Tuning an antibody against an almond integrase zinc-binding domain protein

The target is an integrase zinc-binding domain-containing protein from almond, Prunus dulcis, or possibly one domain of it. The site lies mostly near the start of its sequence, where an acidic loop leads into short helices and the turn between them.

Target sequence: MQIDEDPSWQDPIIDYLTNGNLPTDKSEARKVQQKAARYYMLGNKLIRRSYSSFHLTCIKYPQTLEVFCKIHDGECGNHSGGRSLAQKALNIRYFWLTMRHDSAEYVKNCDHCQ

Starting antibody Fv: VH: QVQLQESGPGLVAPSQSLSITCTVSGFSLTDYAVNWVRQPPGKGLEWLGMIMSGGDTGYNSALKSRLSISKDNSKSQVFLKMNSLHTDDTARYYCARQYGNQFTYWGQGTTLTVSS VL: DIVLTQSPASLSASVGETVTITCRASGNINKNLAWYQQKQGKSPQLLVYYATRLRDGVPSRFSGSGSGTQYSLKINSLQPEDFGSYYCQHAYNGIATFGGGTKLEIK

Predicted structure:
């Protein structure tokens, strides 16, 4: 597991939507502006618009791991592959930017799934 | 693992030029801005300037005429150059990686002494 | 350019006390403010960003607050490892600036 000292992936988007601030790096600023069109604030939570009528709750580590653990090892899980694990998280209305990558890494590090 | 490390000459005479190199690892300079910050002995932090992921620069207005920041993305190196050194430029010089508007990873710094 | 004014410049306190450090900006900075801790002989470390959010791993006895031009860092139940210097920082439009710093000494 990689420990990241940067703020959450959500934080620049939340700050832009709430306070109008952008990162000083021009490339990062463009990415935040482009992403902001797909999100809105509901109370203190960042919500992503989706193609379906269901909107997704954005989460960050460690909630991401908790969601995967519940799906993979819990009531809904059947130790399926990494792509299926990410899709199941979407089906219960969760989203984060690296979820397909994280799902594949989670399954690779799971002994009984390999 | 993200790391930054500064290297410089240590001791330089007044009126000469300073060149300090920040060598980075664990990230690409094409993805993150890098900032330069100095700290004179017993004093506070002073921001010097930055180089953005795309190569644009920003400088402390009080020092801008003497500063130049550049980088070599392929070598993972950022360069700070400062001309016309004074004894007041004696300080510890840091480089730091930026994410958003904060400096999340810092080098250990390198000390520059400007003395006859 | 935005100027950040920290107060106090230095502060002595005992273990277990609560201390508050302030940072005033010369204009509205919209919570675009970070706090750093620098222990003697070490590089600065990010504590708080966007005025109120703790970086992961920072003890909950630290808290940031404020809006507009007035911001504070509060340390509850001061510990020996909390001594050092504290800096506020703002960045906008390719320019960054630090406050003058607050030196926190443990009695």
């Amino acid at each position: 597991m990689q420990i990241d000292e940067d703020p959450s992936w959500q934080d620049p988007i939340i700050d832009y939507l709430t306070n109008g601030n952008l990162p000083t790096d021009k490339s990062e600023a463009r990415k935040v502006q482009q992403k902001a069109a797909r999100y809105y604030m509901l109370g203190n939570k960042l919500i992503r618009r989706s193609y379906s009528s269901f909107h997704l709750t954005c989460i960050k580590y460690p909630q991401t791991l908790e969601v995967f653990c519940k799906i993979h090892d819990g009531e809904c899980g059947n130790h399926s592959g990494g792509r299926s694990l990410a899709q199941k998280a979407l089906n219960i209305r969760y989203f984060w930017l690296t979820m397909r990558h994280d799902s594949a890494e989670y399954v690779k590090n799971c002994d009984h799934c390999q | 693992q993200v790391q930054l490390q500064e290297s410089g000459p240590g001791l330089v005479a007044p009126s000469q030029s300073l060149s300090i190199t920040c060598t980075v690892s664990g990230f690409s300079l094409t993805d993150y801005a890098v900032n330069w910050v100095r700290q004179p002995p017993g004093k506070g932090l002073e921001w010097l300037g930055m180089i953005m992921s795309g190569g644009d620069t920003g400088y402390n207005s009080a020092l801008k005429s003497r500063l130049s920041i550049s980088k070599d993305n392929s070598k993972s190196q950022v360069f700070l150059k400062m001309n016309s050194l004074h004894t007041d430029d004696t300080a510890r010089y840091y480089c730091a990686r930026q994410y958003g508007n904060q400096f999340t990873y810092w080098g250990q710094g390198t000390t520059l002494t400007v003395s006859s | 350019d935005i100027v950040l004014t920290q107060s106090p410049a230095s502060l002595s306190a005992s273990v277990g006390e609560t201390v508050t450090i302030t940072c005033r900006a010369s204009g509205n900075i919209n919570k675009n403010l970070a706090w750093y801790q620098q222990k003697q002989g070490k590089s600065p470390q990010l504590l708080v960003y966007y005025a109120t959010r703790l970086r992961d791993g920072v003890p909950s006895r630290f808290s940031g607050s404020g809006s507009g031009t007035q911001y504070s860092l509060k340390i509850n139940s001061l510990q020996p490892e909390d001594f050092g210097s504290y800096y506020c920082q703002h960045a906008y439009n390719g320019i960054a600036t630090f406050g003058g710093g607050t030196k926190l000494e443990i009695k």

All structures and binding changes here are computational predictions, not observations. Antibody residues carry H: or L: for the heavy or light chain and are numbered sequentially along each; target residues have no prefix. Each round edits the working design, the best so far.

Round 1: what does H:D56E + H:G100N + L:Y50E do? H:Asp56 forms a salt bridge with Lys26, the H:Gly100 backbone hydrogen-bonds to Glu28, and L:Tyr50 rests against Asp11 and Asp15.

Prediction: The variant ranks lower, with no reliable pose. A glutamate facing two aspartates may be repelled.

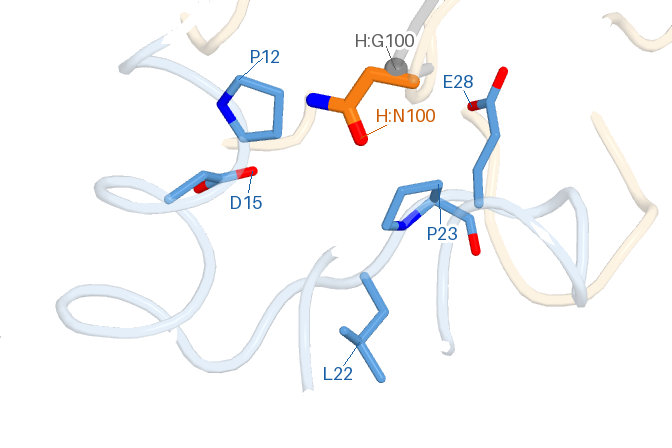
H:G100N near Pro23 and Glu28, with the old side chain gray, the new one orange and target residues blue. Dashes in these pictures mark polar contacts in a single prediction; the text goes by what most predictions agree on, which may be fewer bonds.

Round 2: how does H:S53T + H:Y99R fare? H:Ser53 hydrogen-bonds to Asp25, while H:Tyr99 lies across Asp6, Pro7 and Pro12.

Prediction: It underperforms in silico, and its placement is uncertain. Despite the nearby acids, the prolines may suit a ring better than a charge.

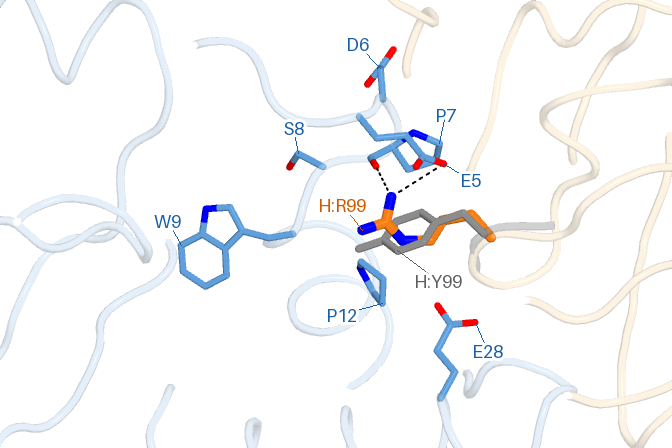
H:Y99R beside Asp6, Pro7 and Pro12.

Round 3: what about H:Y99N + H:Y105H? This replaces the same proline-facing ring, plus H:Tyr105, which touches Glu5 and bonds to its backbone.

Prediction: The pair is predicted to be severely damaging. No dependable pose emerges, but asparagine would probably cover little of the prolines.

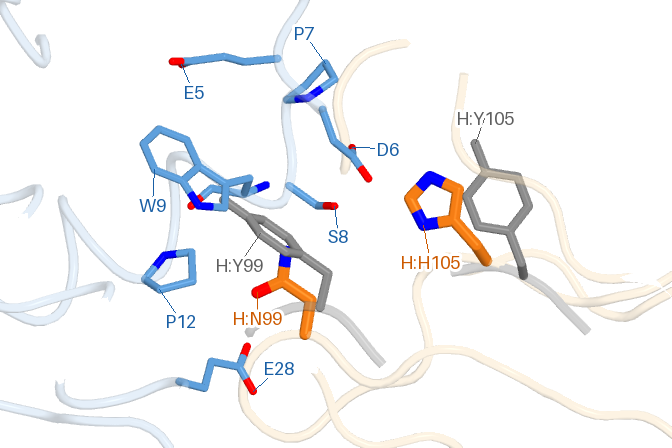
H:Y99N + H:Y105H with Glu5, Pro7 and Pro12.

Round 4: what follows from L:Y49K + L:Y50R + L:R53H? All three old residues meet Asp11, L:Tyr49 by a hydrogen bond and L:Arg53 by a salt bridge.

Prediction: The edits are tolerated, ranking about level, and are not kept. L:Lys49 and L:Arg50 both pair with Asp11, while L:His53 disengages. Repulsion between L:Lys49 and Lys60, and lost heavy-chain contacts with Asp6 and Pro7, may cancel any gain.

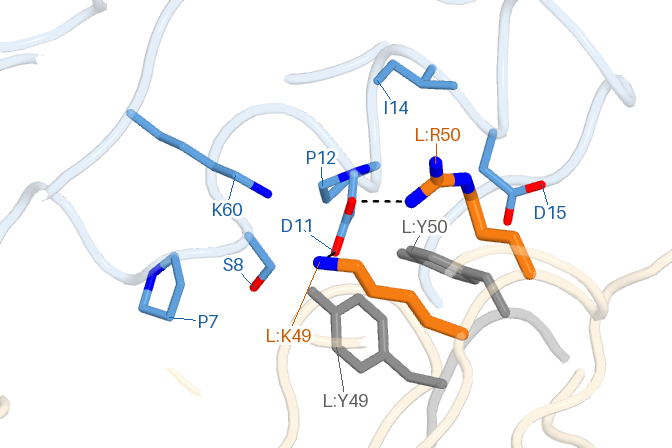
L:Y49K + L:Y50R around Asp11, Asp15 and Lys60.

Round 5: how does H:R97K + H:Y105K compare? H:Arg97 forms a salt bridge with Asp6, and H:Tyr105 sits against Glu5.

Prediction: It ranks higher and becomes the working design. H:Lys97 keeps the bridge, H:Lys105 meets Asp4, and the light chain picks up Ile3, although a few other contacts lapse. Added positive charge plausibly suits this acidic loop.

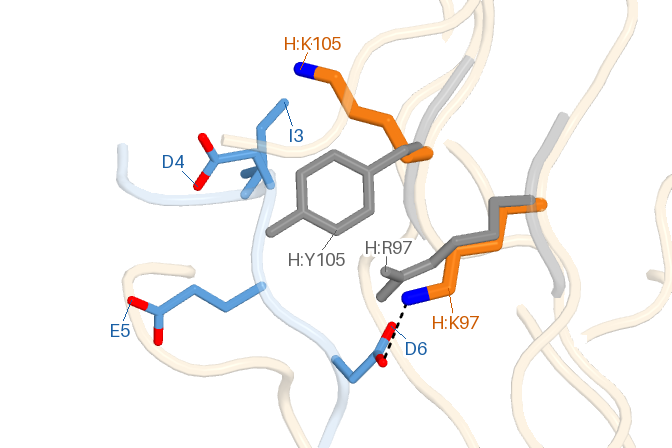
H:R97K + H:Y105K along Ile3, Asp4, Glu5 and Asp6.

Round 6: what happens with L:N30Y + L:Y50N + L:R53Y + L:R55Y? The L:Asn30 backbone bonds to Asn21, L:Tyr50 and L:Arg53 meet Asp11, and L:Arg55 bonds to the Ile3 and Glu5 backbones.

Prediction: Predicted affinity is far lower, and the pose is unresolved. Removing two arginines from an acidic interface is one possible cause.

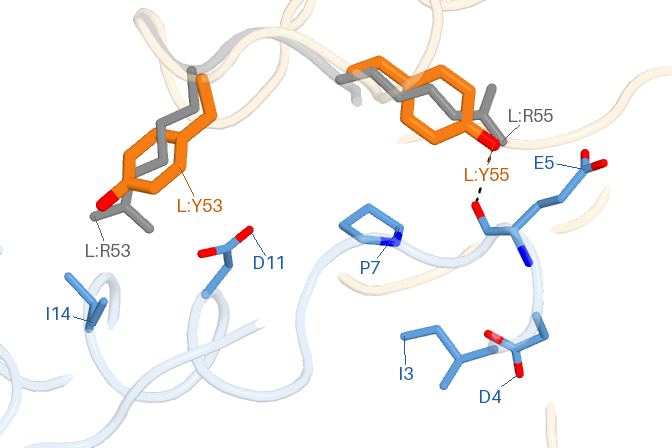
L:R53Y + L:R55Y near Ile3, Glu5 and Asp11.

Round 7: where does H:M52I + H:D56F + H:N101D + L:I29F land? H:Met52 spans Thr24 to Lys26, H:Asp56 pairs with Lys26, H:Asn101 bonds to the Leu22 and Thr24 backbones, and L:Ile29 grazes Asn21.

Prediction: It ranks far lower, without a trustworthy pose. Phenylalanine cannot form a salt bridge, and aspartate lacks asparagine's side-chain hydrogen-bond donor; either could matter.

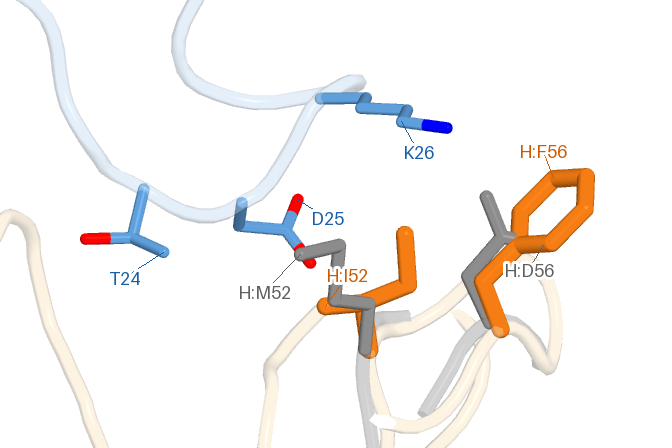
H:M52I + H:D56F laid onto the earlier pose, by Thr24, Asp25 and Lys26.

Round 8: what does L:I29V + L:R53G + L:G94Y change? L:Arg53 pairs with Asp11 and touches Ile14; L:Ile29 and L:Gly94 only brush Asn21 and Thr24, respectively.

Prediction: The set underperforms in silico. L:Val29 stays peripheral and L:Gly53 loses contact. L:Tyr94 hydrogen-bonds to Lys26, but H:Met52 lets go of that lysine, so the losses may outweigh the new bond.

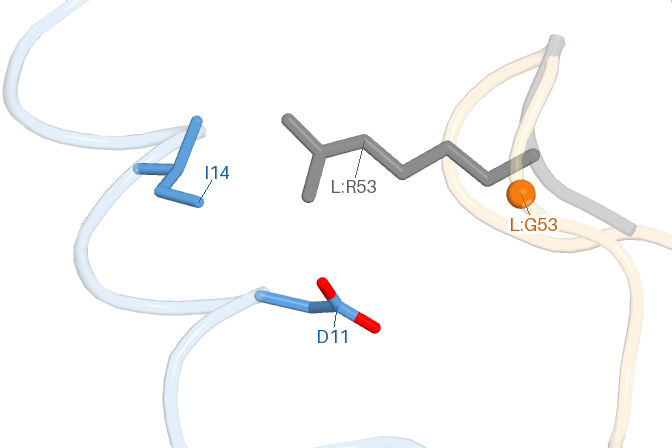
L:R53G beside Asp11 and Ile14.

Round 9: what about H:M52E + H:Y99T + L:R55M + L:N93D? H:Met52 lies along Asp25, H:Tyr99 covers the prolines, L:Arg55 holds the acidic loop's backbone, and L:Asn93 skims Thr24.

Prediction: This is predicted to be highly damaging, with no settled pose. Losing the ring and making the antibody more negative are both suspects.

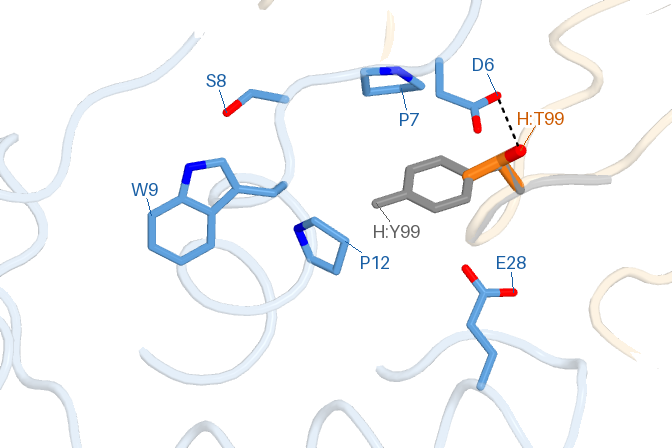
H:Y99T with Asp6, Pro7 and Pro12.

Round 10: how does H:Y99W + H:G100S + L:K31Q + L:Y50V do? H:Tyr99 covers the prolines, H:Gly100 bonds to Glu28, L:Lys31 just reaches Asn19, and L:Tyr50 meets Asp11 and Asp15.

Prediction: It outperforms the working design in silico, and all four edits carry forward. H:Trp99 extends to Ser8, H:Ser100 adds a backbone bond with Thr24, L:Gln31 settles against Asn19, and L:Val50 keeps Asp15. The broader ring may help, though no edit is isolated.

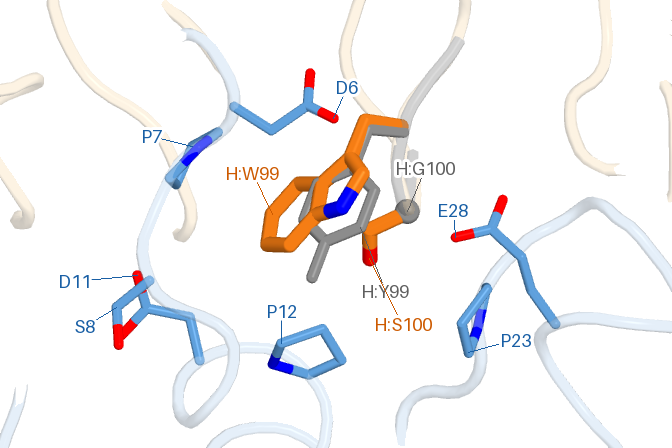
H:Y99W + H:G100S among Pro7, Ser8, Pro12 and Glu28.

Round 11: what comes of H:N101K + L:N30D? H:Asn101 hydrogen-bonds to Leu22 and Thr24 and rests on Pro23; L:Asn30 bonds to Asn21 through its backbone.

Prediction: Predicted affinity is much lower. L:Asp30 keeps its bond, while H:Lys101 abandons the turn for a salt bridge with Asp15. That bridge seems a poor substitute for well-placed backbone bonds, though the added acid may contribute.

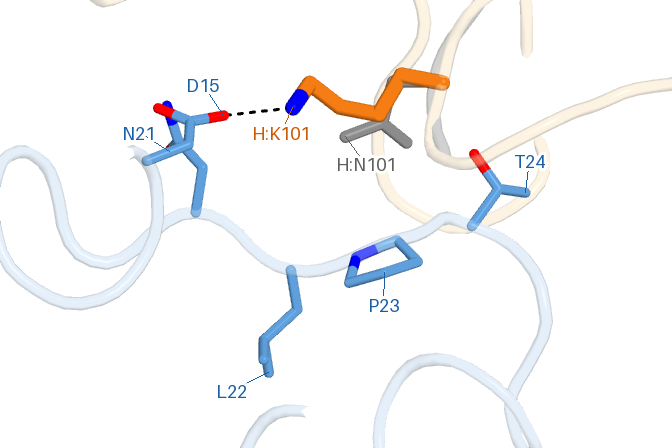
H:N101K near Asp15, Leu22 and Thr24.

Round 12: how does H:M52E + H:W99T + L:Q31G + L:R55M fare? In order, the old residues contact Thr24 to Lys26, the proline patch, Asn19 and the Glu5 backbone.

Prediction: It ranks far lower. H:Glu52 pairs with Lys26 but sits near the like-charged Asp25. H:Thr99 keeps only Asp6, L:Gly31 loses Asn19, and L:Met55 trades its hydrogen bond for contact with Pro7. Lost ring coverage and repulsion are plausible costs.

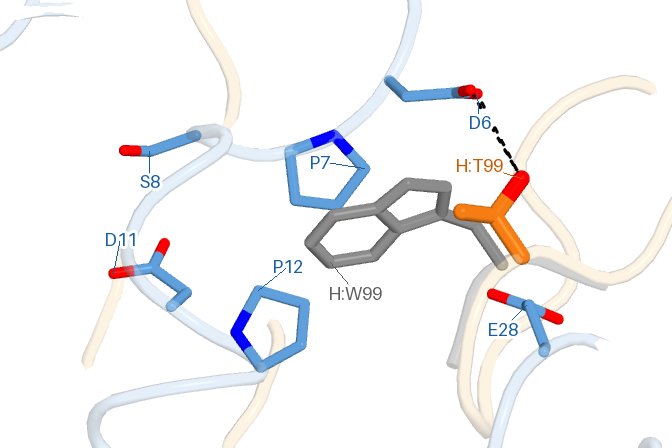
H:W99T beside Asp6, Pro7, Ser8 and Pro12.

Round 13: what does restoring three starting residues with H:W99Y + H:S100G + L:V50Y do? H:Trp99 covers the prolines and Ser8, H:Ser100 bonds to Thr24 and Glu28, and L:Val50 touches Asp15.

Prediction: The reversal ranks lower. H:Gly100 keeps both backbone bonds and L:Tyr50 touches more of the target, but H:Tyr99 misses Ser8. This fits a benefit from tryptophan without proving it.

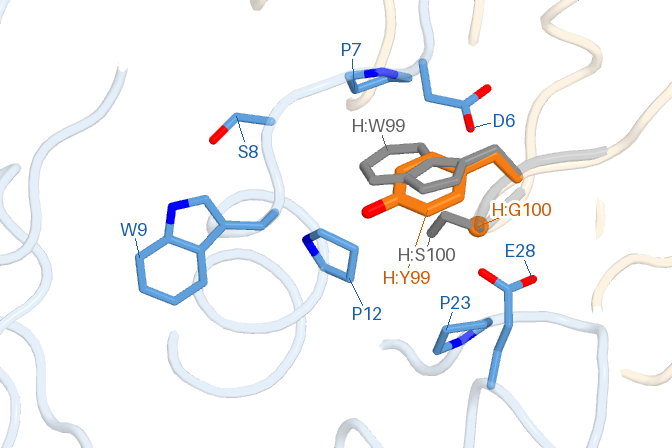
H:W99Y + H:S100G with Pro7, Ser8 and Glu28.

Round 14: what about L:Y49N + L:R55T? The framework residue L:Tyr49 leans on Pro7 and hydrogen-bonds to Asp11; L:Arg55 bonds to the Glu5 backbone.

Prediction: The pair is predicted to be damaging. L:Asn49 keeps the Asp11 bond but loses Pro7, and L:Thr55 makes no lasting contact. Both may be too short.

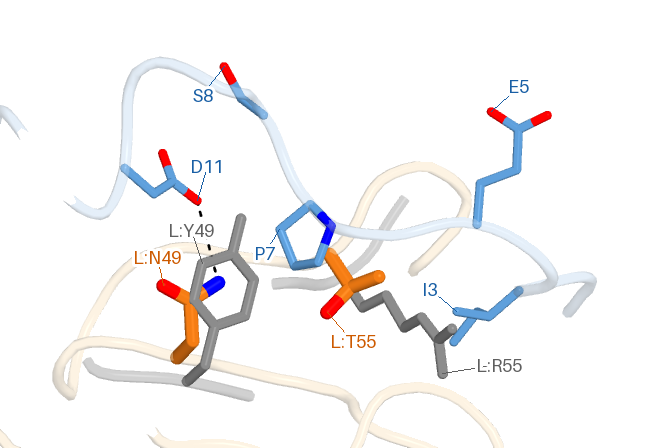
L:Y49N + L:R55T near Glu5, Pro7 and Asp11.

Round 15: where does H:M50F + H:S53K + H:D56E + L:R55K land? H:Met50 touches Thr24, H:Ser53 bonds to Asp25, H:Asp56 pairs with Lys26, and L:Arg55 bonds to Glu5.

Prediction: It underperforms heavily in silico. H:Lys53 swaps its Asp25 hydrogen bonds for links to Ser27 and Glu28, close to the target's like-charged Lys31. H:Phe50 disengages and H:Glu56 loses the bridge. L:Lys55 still bonds to the backbone, suggesting the trouble lies in the heavy chain.

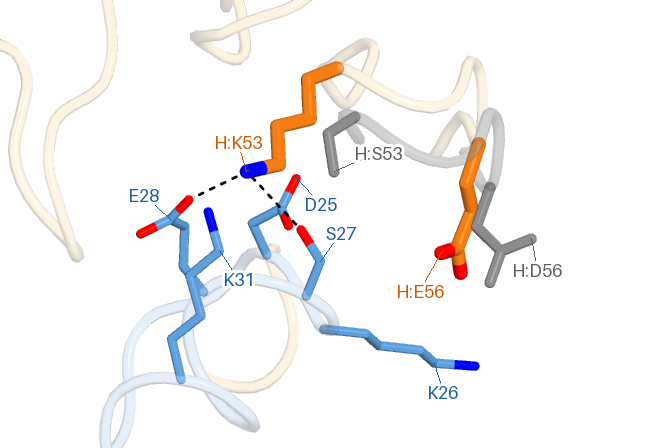
H:S53K + H:D56E around Asp25, Lys26, Glu28 and Lys31.

Round 16: what happens with H:Q102E + H:F103Y + L:R53N? Neither heavy-chain residue consistently touches the target, while L:Arg53 forms a salt bridge with Asp11.

Prediction: The set is predicted to be advantageous and joins the working design. H:Glu102 and H:Tyr103 remain out of contact, and L:Asn53 hardly reaches Asp11. H:Ala33 regains Asp25, but other contacts with Thr24 and Glu28 disappear. The contacts do not explain this gain.

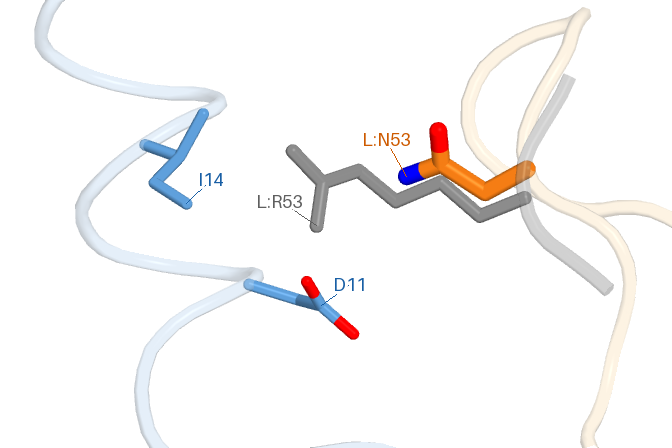
L:R53N beside Asp11 and Ile14.

Round 17: how does H:S53Y + L:Y49E + L:G94V compare? H:Ser53 bonds to Asp25, L:Tyr49 meets Pro7 and Asp11, and L:Gly94 grazes Thr24.

Prediction: Predicted affinity is far lower, with no credible pose. Tyrosine may crowd Asp25, and glutamate may repel Asp11.

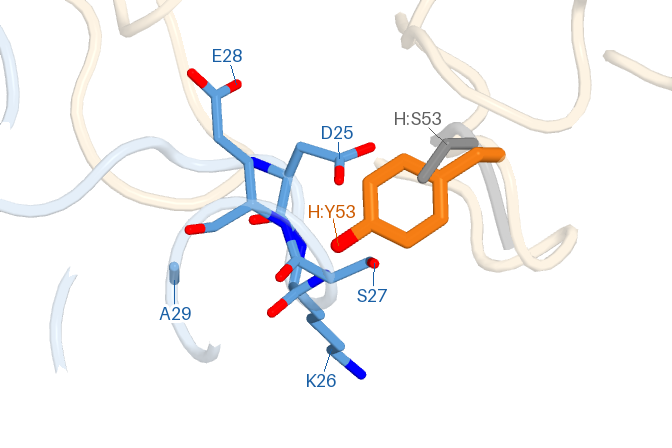
H:S53Y laid onto the earlier pose, by Asp25, Ser27 and Glu28.

Round 18: what does H:W99T + H:K105Y + L:R55L do? H:Trp99 covers the proline patch, H:Lys105 now pairs with Asp4, and L:Arg55 bonds to the Ile3 and Glu5 backbones.

Prediction: The variant ranks much lower and cannot be placed reliably. It probably gives up several holds on the acidic loop at once.

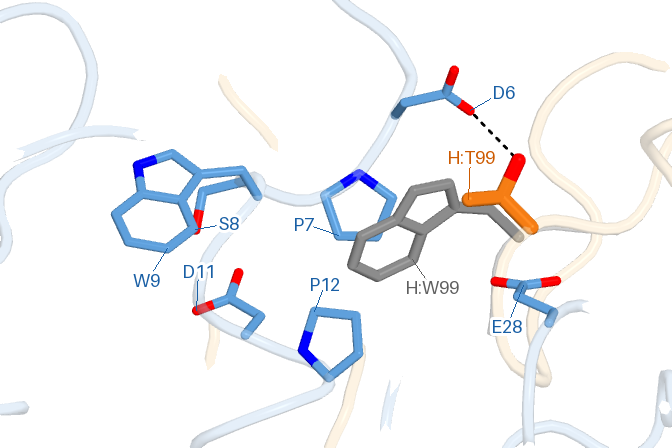
H:W99T near Asp6, Pro7, Asp11 and Pro12.

The best design comes from round 16 and ranks far above the start in silico. It carries H:R97K + H:Y99W + H:G100S + H:Q102E + H:F103Y + H:Y105K + L:K31Q + L:Y50V + L:R53N.

Final sequence: VH: QVQLQESGPGLVAPSQSLSITCTVSGFSLTDYAVNWVRQPPGKGLEWLGMIMSGGDTGYNSALKSRLSISKDNSKSQVFLKMNSLHTDDTARYYCAKQWSNEYTKWGQGTTLTVSS VL: DIVLTQSPASLSASVGETVTITCRASGNINQNLAWYQQKQGKSPQLLVYVATNLRDGVPSRFSGSGSGTQYSLKINSLQPEDFGSYYCQHAYNGIATFGGGTKLEIK

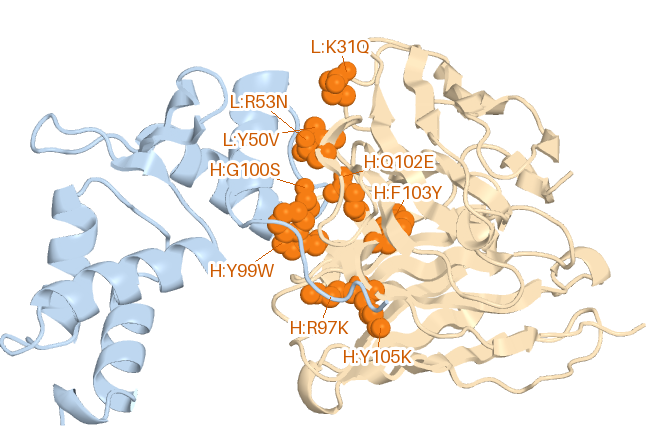
The final complex, with the target pale blue, the antibody pale orange and side chains changed from the start as orange spheres.

Because the edits come in groups, preferences at single positions are inferences. The predictions favor a broad aromatic, H:Trp99, over Pro7 and Pro12, with L:Tyr49 linking Pro7 and Asp11. Along the acidic loop from Ile3 to Asp6, they favor long, positive side chains: H:Lys97, H:Lys105 and L:Arg55. From Leu22 to Lys26, they favor compact polar partners, with H:Asn101 on the backbone, H:Ser53 on Asp25 and H:Asp56 on Lys26, beside the uncharged, flexible H:Met50 and H:Met52.

The predictions disfavor losing the ring at H:99, adding bulk at H:53, and placing acids opposite Asp11, Asp15 or Asp25. Salt bridges alone are a poor guide: the one from L:53 appears dispensable, and variants that gain a bridge at the expense of the hydrogen bonds to Leu22, Thr24 or Asp25 rank far lower.